# Editing a minibinder against a Pseudonocardia cupin

The surface this binder covered on its target, a cupin domain-containing protein from Pseudonocardia, took in an N-terminal strand, a loop rich in glycine and proline, a pair of helices and the C-terminal tail. Nonpolar patches lay among charged side chains and exposed backbone.

Target sequence: MIRTGLDEITVLATSSQTGGALFAMQIRMPPGGGPPVMHRHDPGEVYYVQSGEFTFYIGGADDPDRRRVTARAGDAVPLAGRTPHTVRNESSEDAVAFVVHAPGAPMEGFLRAVAALEGRPGIDEVLVVAERNGIELLGPIP

Starting binder, 65 residues: MIKVNILGIDISDKEYLESMLEQLAKKIKRSRKIVKEEGSEEEKKILKTAEGVYEALKREYEKLQ

Modelled complex:
Amino acid sequence: MIRTGLDEITVLATSSQTGGALFAMQIRMPPGGGPPVMHRHDPGEVYYVQSGEFTFYIGGADDPDRRRVTARAGDAVPLAGRTPHTVRNESSEDAVAFVVHAPGAPMEGFLRAVAALEGRPGIDEVLVVAERNGIELLGPIP
Amino acid sequence: MIKVNILGIDISDKEYLESMLEQLAKKIKRSRKIVKEEGSEEEKKILKTAEGVYEALKREYEKLQ
């Protein structure tokens, strides 16, 4: 099995276009894609799945109510702010979703700062960008 | 179009993951010594984050074997 590529994000509405209220994007995750690290941030978000299958891991290692949710085209998955989570594509096909974050600036700032890291950034650069934009990196999927 | 994961790290790049794991191992080793000697809450948080990211990336690296 060959797993390749990076998640692709298309900005659909910037935070400034919505007066700071929302950041909207489309994400395409190839097979094996998605952040491998559980994370947390103040903004809430909603995924609306357009095609393929996403697997959501919701809740931290010490959360007895943590859950694994599979979502497909037409499903909406809300994630409240400060909820530990990550989203993966564990299927063999591309997965595509419309995603909104509210408020918009933290995730938009993070993604743009990550994109501006050229080449192969070192770990400290990645960690600084996450901290600067309010993205807490937690650990492996429990 | 922005091509990233949330870490900004290409998890399909085996050599890059090796480099990141090596950097994290060094950071963890140094941070553990500081926590043992000083025990600050800031350094404990730094250590916990580095350990968590290390374990997550190690799993991705092993998938590429």
């Amino acid at each position: 099995m060959i797993r390749t590529g990076l998640d692709e994000i298309t900005v659909l509405a910037t935070s400034s276009q919505t007066g700071g209220a929302l950041f909207a994007m489309q994400i395409r995750m190839p097979p094996g894609g998605g952040p491998p690290v559980m994370h947390r941030h103040d903004p809430g978000e909603v995924y609306y799945v357009q095609s393929g299958e996403f697997t959501f891991y919701i809740g931290g290692a010490d959360d007895p109510d943590r859950r694994r949710v599979t979502a497909r085209a037409g499903d909406a998955v809300p994630l409240a702010g400060r909820t530990p989570h990550t989203v993966r594509n564990e299927s063999s096909e591309d997965a595509v979703a419309f995603v909104v974050h509210a408020p918009g600036a933290p995730m938009e700032g993070f993604l743009r700062a990550v994109a501006a890291l050229e080449g192969r950034p070192g770990i400290d650069e990645v960690l600084v960008v996450a901290e600067r934009n309010g993205i807490e990196l937690l650990g492996p999927i429990p | 179009m922005i091509k990233v994961n949330i870490l900004g790290i290409d998890i399909s790049d085996k050599e890059y993951l090796e480099s990141m794991l090596e950097q994290l191992a060094k950071k963890i080793k140094r941070s553990r010594k500081i926590v043992k000697e000083e025990g600050s809450e800031e350094e404990k948080k730094i250590l916990k984050t580095a350990e968590g990211v290390y374990e997550a990336l190690k799993r991705e690296y092993e998938k590429l074997q």

All structures and binding outcomes here came from a structure prediction model, and none was measured. Each design was made from, and compared with, the best so far, called the working design.

## M20V and A56F

The binder's Met20, in its first helix, lay against target Gly122 and Ile123, while Ala56, in its second, touched target Val37 and Pro140. With both replaced, the model rated the design far less likely to bind. It found no reliable pose, so new contacts could not be read. A phenyl ring may have crowded position 56, but the shorter side chain at 20 could also have contributed.

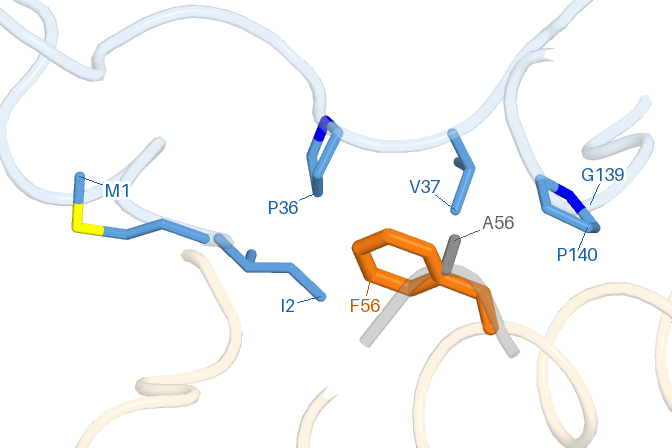
A56F near target Pro36, Val37, Gly139 and Pro140, with the old side chain gray, the new one orange and target residues blue. Each close-up shows one of several predicted models, with close polar atoms joined by dashes; some don't hold up in repeat predictions, and the text doesn't count them.

## E60D

Glu60, on the binder's second helix, rested on target Pro36 and formed a salt bridge with Arg88. Shortening it left the design about as likely to bind, by the model. Aspartate gave up the proline contact but still reached the arginine, suggesting that the packing was dispensable. The starting sequence remained the working design.

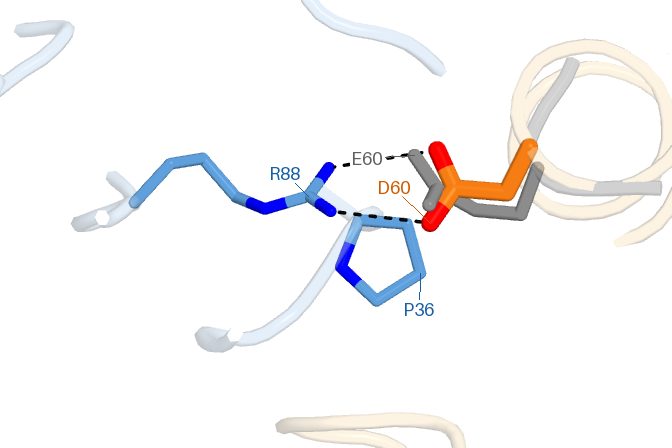
E60D with target Pro36 and Arg88.

## A56Y

This time binder Ala56, with its methyl group against target Val37 and Pro140, was changed alone. The result was much less likely to bind, according to the model. Tyrosine touched target Pro36 and Val37 but lost Pro140, and the whole binder shifted. The ring probably needed more room than the original pose offered.

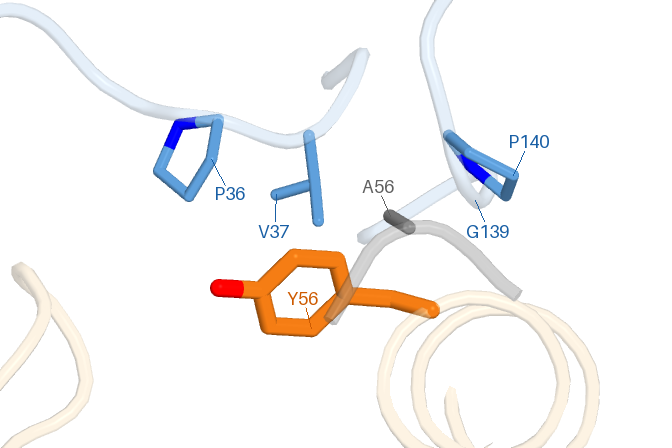
A56Y among target Pro36, Val37, Gly139 and Pro140.

## D10S and E55V

The binder's loop residue Asp10 only grazed target Gly5 and Leu6, and Glu55, in the second helix, leaned on target Pro140. The predicted likelihood of binding hardly moved. Serine still brushed Gly5 and valine still met Pro140, so neither acid seemed essential in this background. The pair was not kept.

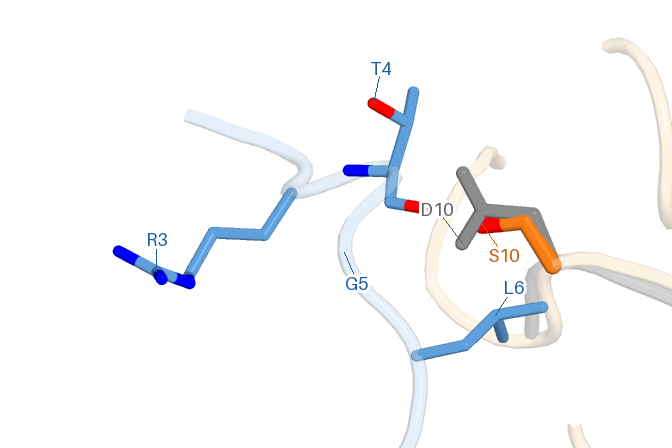
D10S beside target residues Arg3 through Leu6.

## A56D

Here a charged side chain replaced binder Ala56, next to target Val37 and Pro140. By the model, binding became far less likely. Aspartate kept both contacts, added target Pro36 and hydrogen-bonded to the backbone of Ile141, while binder Arg59 lost its packing on Pro140. Burying a carboxylate among nonpolar groups may have cost more than the bond repaid. Phe, Tyr and Asp are all larger than Ala, so limited space was a plausible common cause.

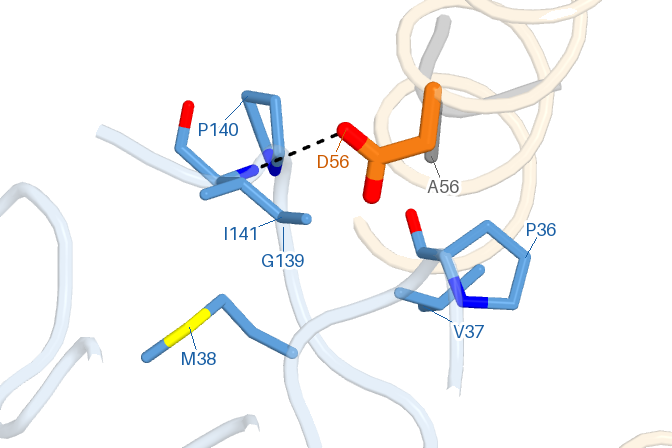
A56D with target Pro36, Val37, Pro140 and Ile141.

## I6M and Y16L

Ile6, in a binder loop, touched target Pro35 and Phe110. Tyr16, in the first helix, lay on target Arg120 and Pro121 and hydrogen-bonded to the proline's backbone. The model found this design about as likely to bind as before. Methionine traded Phe110 for target Asp7 and Ile27, and leucine kept only Arg120. Either both edits were mild or they offset each other, and neither was carried forward.

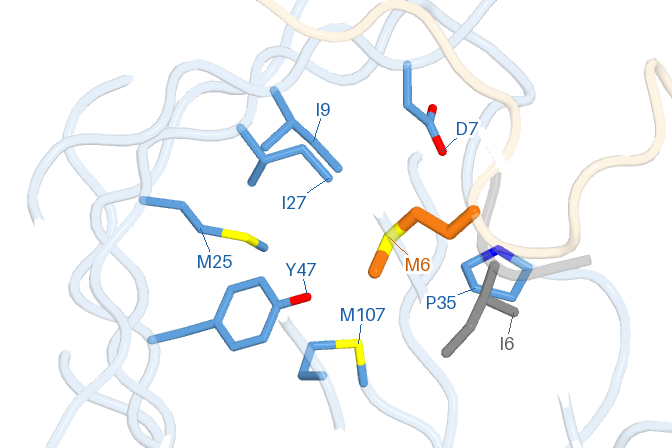
I6M with target residues including Asp7, Ile27 and Pro35.

## I6V

Binder Ile6, against target Pro35 and Phe110, was next trimmed by one carbon. Binding was neither more nor less likely in the model. Valine left Phe110 and settled along target Pro35, Pro36 and Val37. The site apparently accepted several aliphatic shapes, and isoleucine stayed.

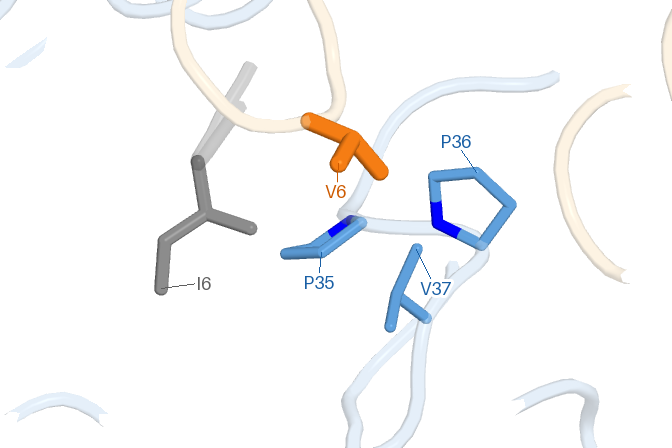
I6V near target Pro35, Pro36 and Val37, with the old binder laid onto the new pose.

## V4F and Y16D

Val4, on the binder's strand, paired its backbone with target Asp7 and touched Val114 and Ala115. Binder Tyr16 lay across target Arg120 and Pro121. Together the edits made the binder more likely to bind, by the model, and this became the working design.

Phenylalanine preserved the backbone pairing and reached target Ile9, Phe110, Leu111 and Val114, apparently filling a hydrophobic pocket more fully than valine had. Asp16 formed a salt bridge with target Arg120, as did the binder's unchanged Glu15. Better burial and better charge pairing were both plausible, and their shares could not be separated.

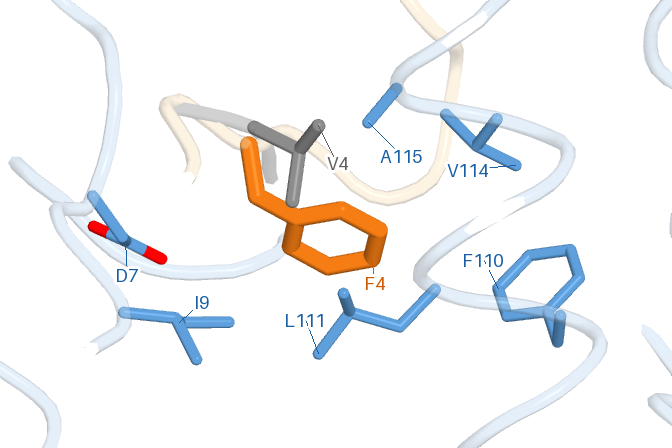
V4F among target Asp7, Ile9, Phe110, Leu111, Val114 and Ala115.

## I11Q and T49M

Binder Ile11, in a loop, touched target Pro36, and Thr49, in the second helix, touched target Leu137. The modelled complex was less likely to form than with the working design. Glutamine added hydrogen bonds to the backbone of target Gly32 and Gly34, and methionine spread onto target Leu127, Glu131 and Glu136. Elsewhere, binder Glu15 lost its salt bridge and binder Ile9 left target Pro121. The new contacts may have displaced more useful ones, though neither edit could be singled out.

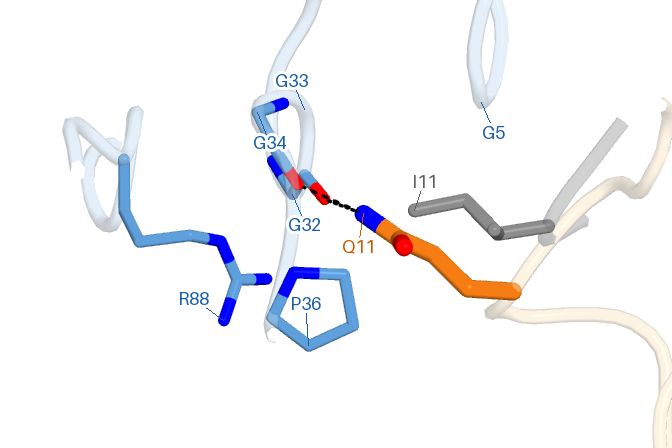
I11Q with target Gly32, Gly34, Pro36 and Arg88.

## D10A and K27R

In the working design, binder Asp10 hydrogen-bonded to the backbone of target Gly5 and lay against Gly5 and Leu6. Lys27, in the binder's first helix, formed a salt bridge with target Asp124 and touched Leu127. This pair left the binder far less likely to bind in the prediction. Alanine lost the hydrogen bond, arginine only skimmed Asp124, and the pose moved, breaking the strand pairing. Either polar anchor may have mattered, and keeping the positive charge at 27 did not preserve its salt bridge.

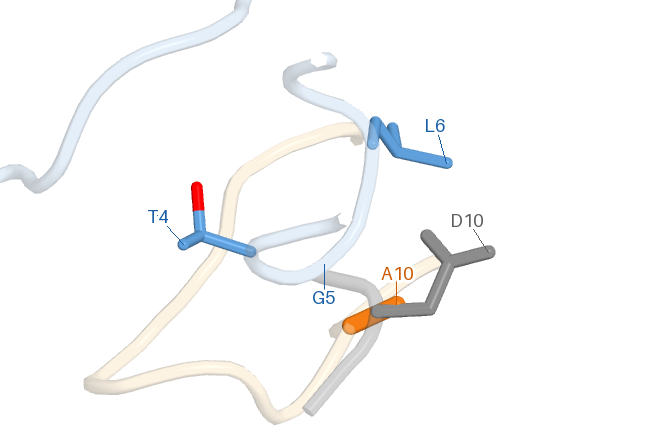
D10A next to target Thr4, Gly5 and Leu6.

## G52L

Gly52, in the binder's second helix, faced target Leu138, Gly139 and Pro140 with minimal contact. Giving it a side chain made binding much less likely, by the model. Leucine packed against Leu138 and Gly139, but across the interface binder Glu15 lost its salt bridge to target Arg120 and binder Ile9 left Pro121. Glycine had probably let the helix lie close to the target's tail, and leucine acted as a wedge.

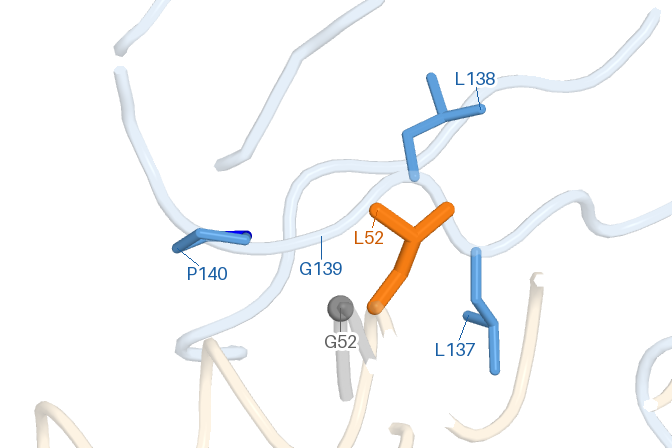
G52L along target residues Leu137 through Pro140.

## N5S

Asn5, just past the binder's strand, made only glancing contact with target Gly5, Leu6, Gly34, Pro36 and Val114. The model judged the serine version more likely to bind, and it became the working design. Serine merely brushed Leu6 and Val114, while binder Leu7 gained packing on target Val126. A smaller residue may have let the loop settle, but the contacts did not clearly explain the gain.

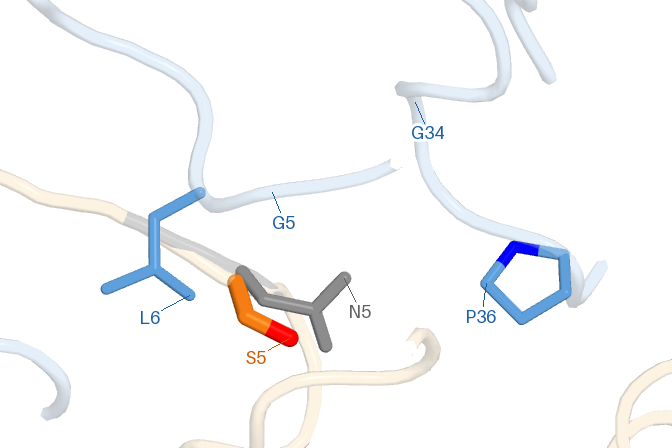
N5S near target Gly5, Leu6, Gly34 and Pro36.

## M20F and K48E

Binder Met20 now rested on target Ile123, and Lys48, in the second helix, scarcely reached target Leu138. The predicted chance of binding stayed roughly level. Phenylalanine covered target Pro121, Gly122, Ile123 and Val126, while glutamate remained as peripheral as lysine. There seemed to be room for a ring at 20, but the pair brought no net benefit and was dropped.

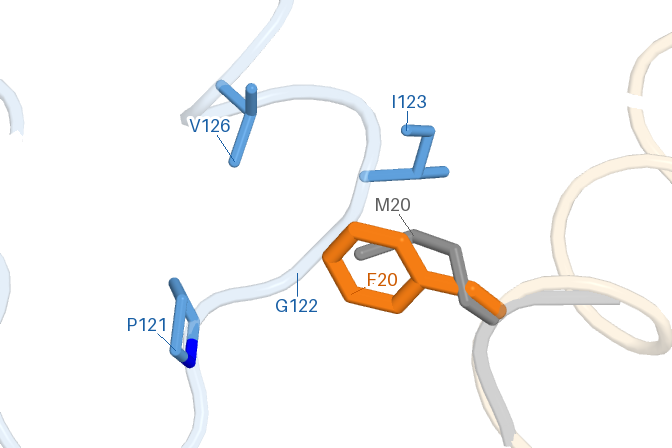
M20F against target Pro121, Gly122, Ile123 and Val126.

## K3S and E15D

Lys3, on the binder's strand, touched target Leu6 and formed a salt bridge with Glu8. Binder Glu15, in the first helix, paired with target Arg120. With both shortened, the design was far less likely to bind, as modelled. Serine touched only target Gly5, aspartate found no lasting partner, and the binder shifted and lost its strand pairing. Lys3 may have helped hold the strands in register, although both salt bridges went at once.

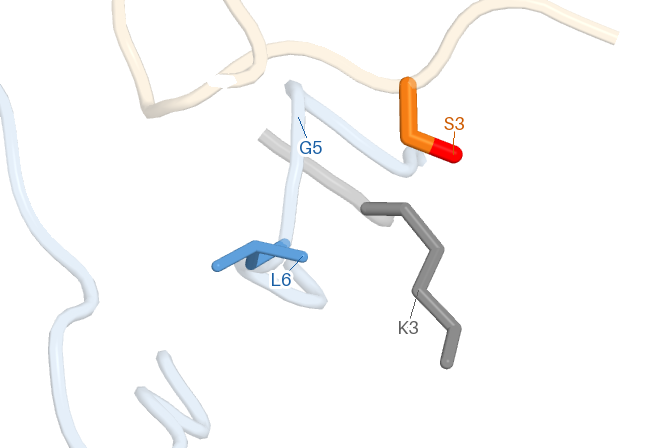
K3S beside target Gly5 and Leu6, with the old binder overlaid on the new pose.

## F4G and E60L

Binder Phe4 sat among target Ile9, Phe110, Leu111 and Val114, and binder Glu60 contacted target Pro36 and Arg88. The model put binding as much less likely after these edits. Glycine retained the backbone bond to target Asp7 but emptied the pocket, and leucine kept Pro36 without the salt bridge. Losing a buried ring and loosening the strand was a likely cause, but the missing charge could have contributed too.

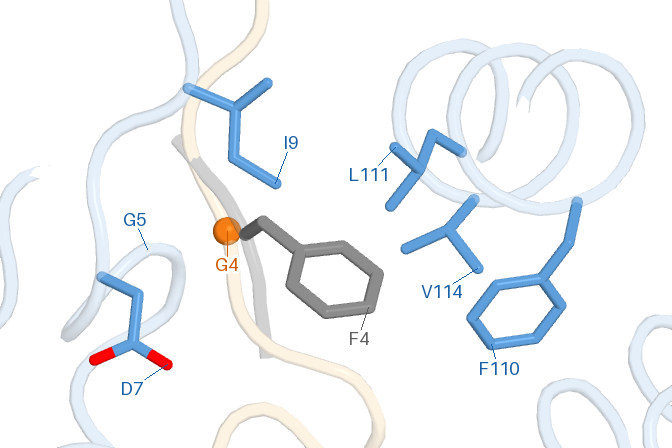
F4G with target Asp7, Ile9, Phe110, Leu111 and Val114.

## E15Q and V53I

The binder's Glu15 formed a salt bridge with target Arg120, and Val53, in the second helix, packed against target Leu137. By the model, this design was about equally likely to bind. Glutamine hydrogen-bonded to Arg120 and isoleucine stayed on Leu137. A neutral partner of the same length may have been enough at 15, with binder Asp16 still supplying charge. The working design did not change.

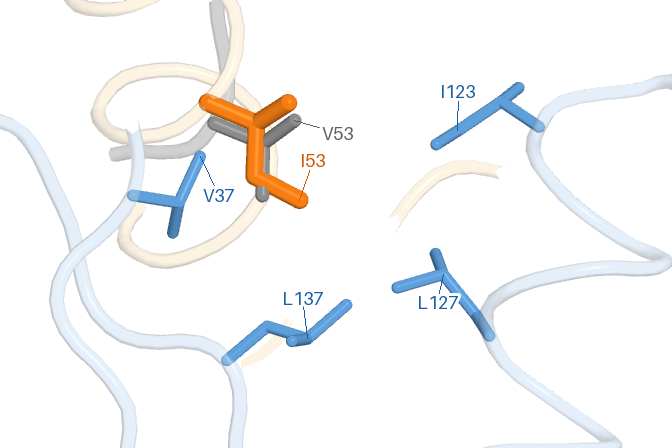
V53I among target Val37, Ile123, Leu127 and Leu137.

## K3F and T49I

Binder Lys3 contacted target Leu6 and Glu8, and binder Thr49 lay on target Leu137. Making both hydrophobic gave a design far less likely to bind, in the model's estimate. In a shifted pose, phenylalanine only grazed target Pro35 and His39, isoleucine hardly met Leu127 and Leu137, and the strand pairing was gone. Both designs that replaced Lys3 lost this pairing, which pointed toward the lysine, though each carried a second edit.

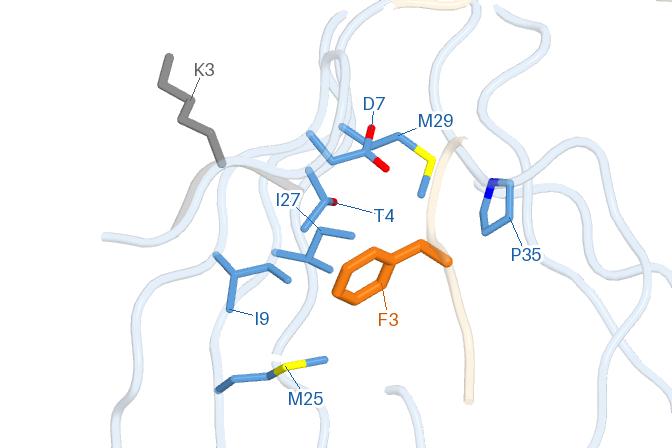
K3F with target residues including Asp7, Ile9 and Pro35, with the old binder laid onto the new pose.

## What this target wants

The best design carried V4F, N5S and Y16D. It was more likely to bind than the start, by the model, and its predicted interface was confident.

Final sequence: MIKFSILGIDISDKEDLESMLEQLAKKIKRSRKIVKEEGSEEEKKILKTAEGVYEALKREYEKLQ

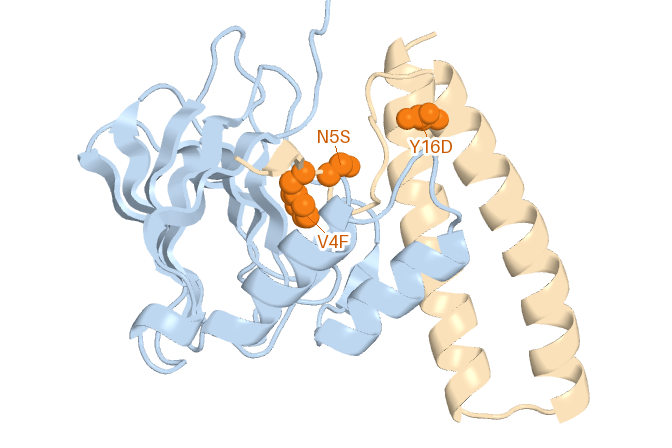
The final complex, with the target pale blue, the binder pale orange and the side chains that differ from the start as orange spheres.

The predictions favored a binder strand whose Ile2 and Phe4 paired through the backbone with target Ile9 and Asp7. The best design combined Lys3 facing target Glu8, an aromatic ring at 4 in the pocket by target Phe110, Leu111 and Val114, a small serine at 5 and an aliphatic residue at 6.

Along the binder's first helix, the favored arrangement offered acids at 15 and 16 to target Arg120, with glutamine tolerated at 15. Hydrophobic residues at 20 and 24 covered target Ile123, and Lys27 met Asp124. On the second helix, Thr49 and Val53 lay on target Leu137, and either acid at 60 reached Arg88. Most of these preferences came from paired edits or unchanged contacts, so they remained tentative.

The clearest predicted requirement was to keep the binder small where it passed target Val37 and the C-terminal tail, with glycine at 52 and alanine at 56. The model's results argued against adding bulk at either position or an acid at 56, even for extra contacts, and against edits that unseated the strand.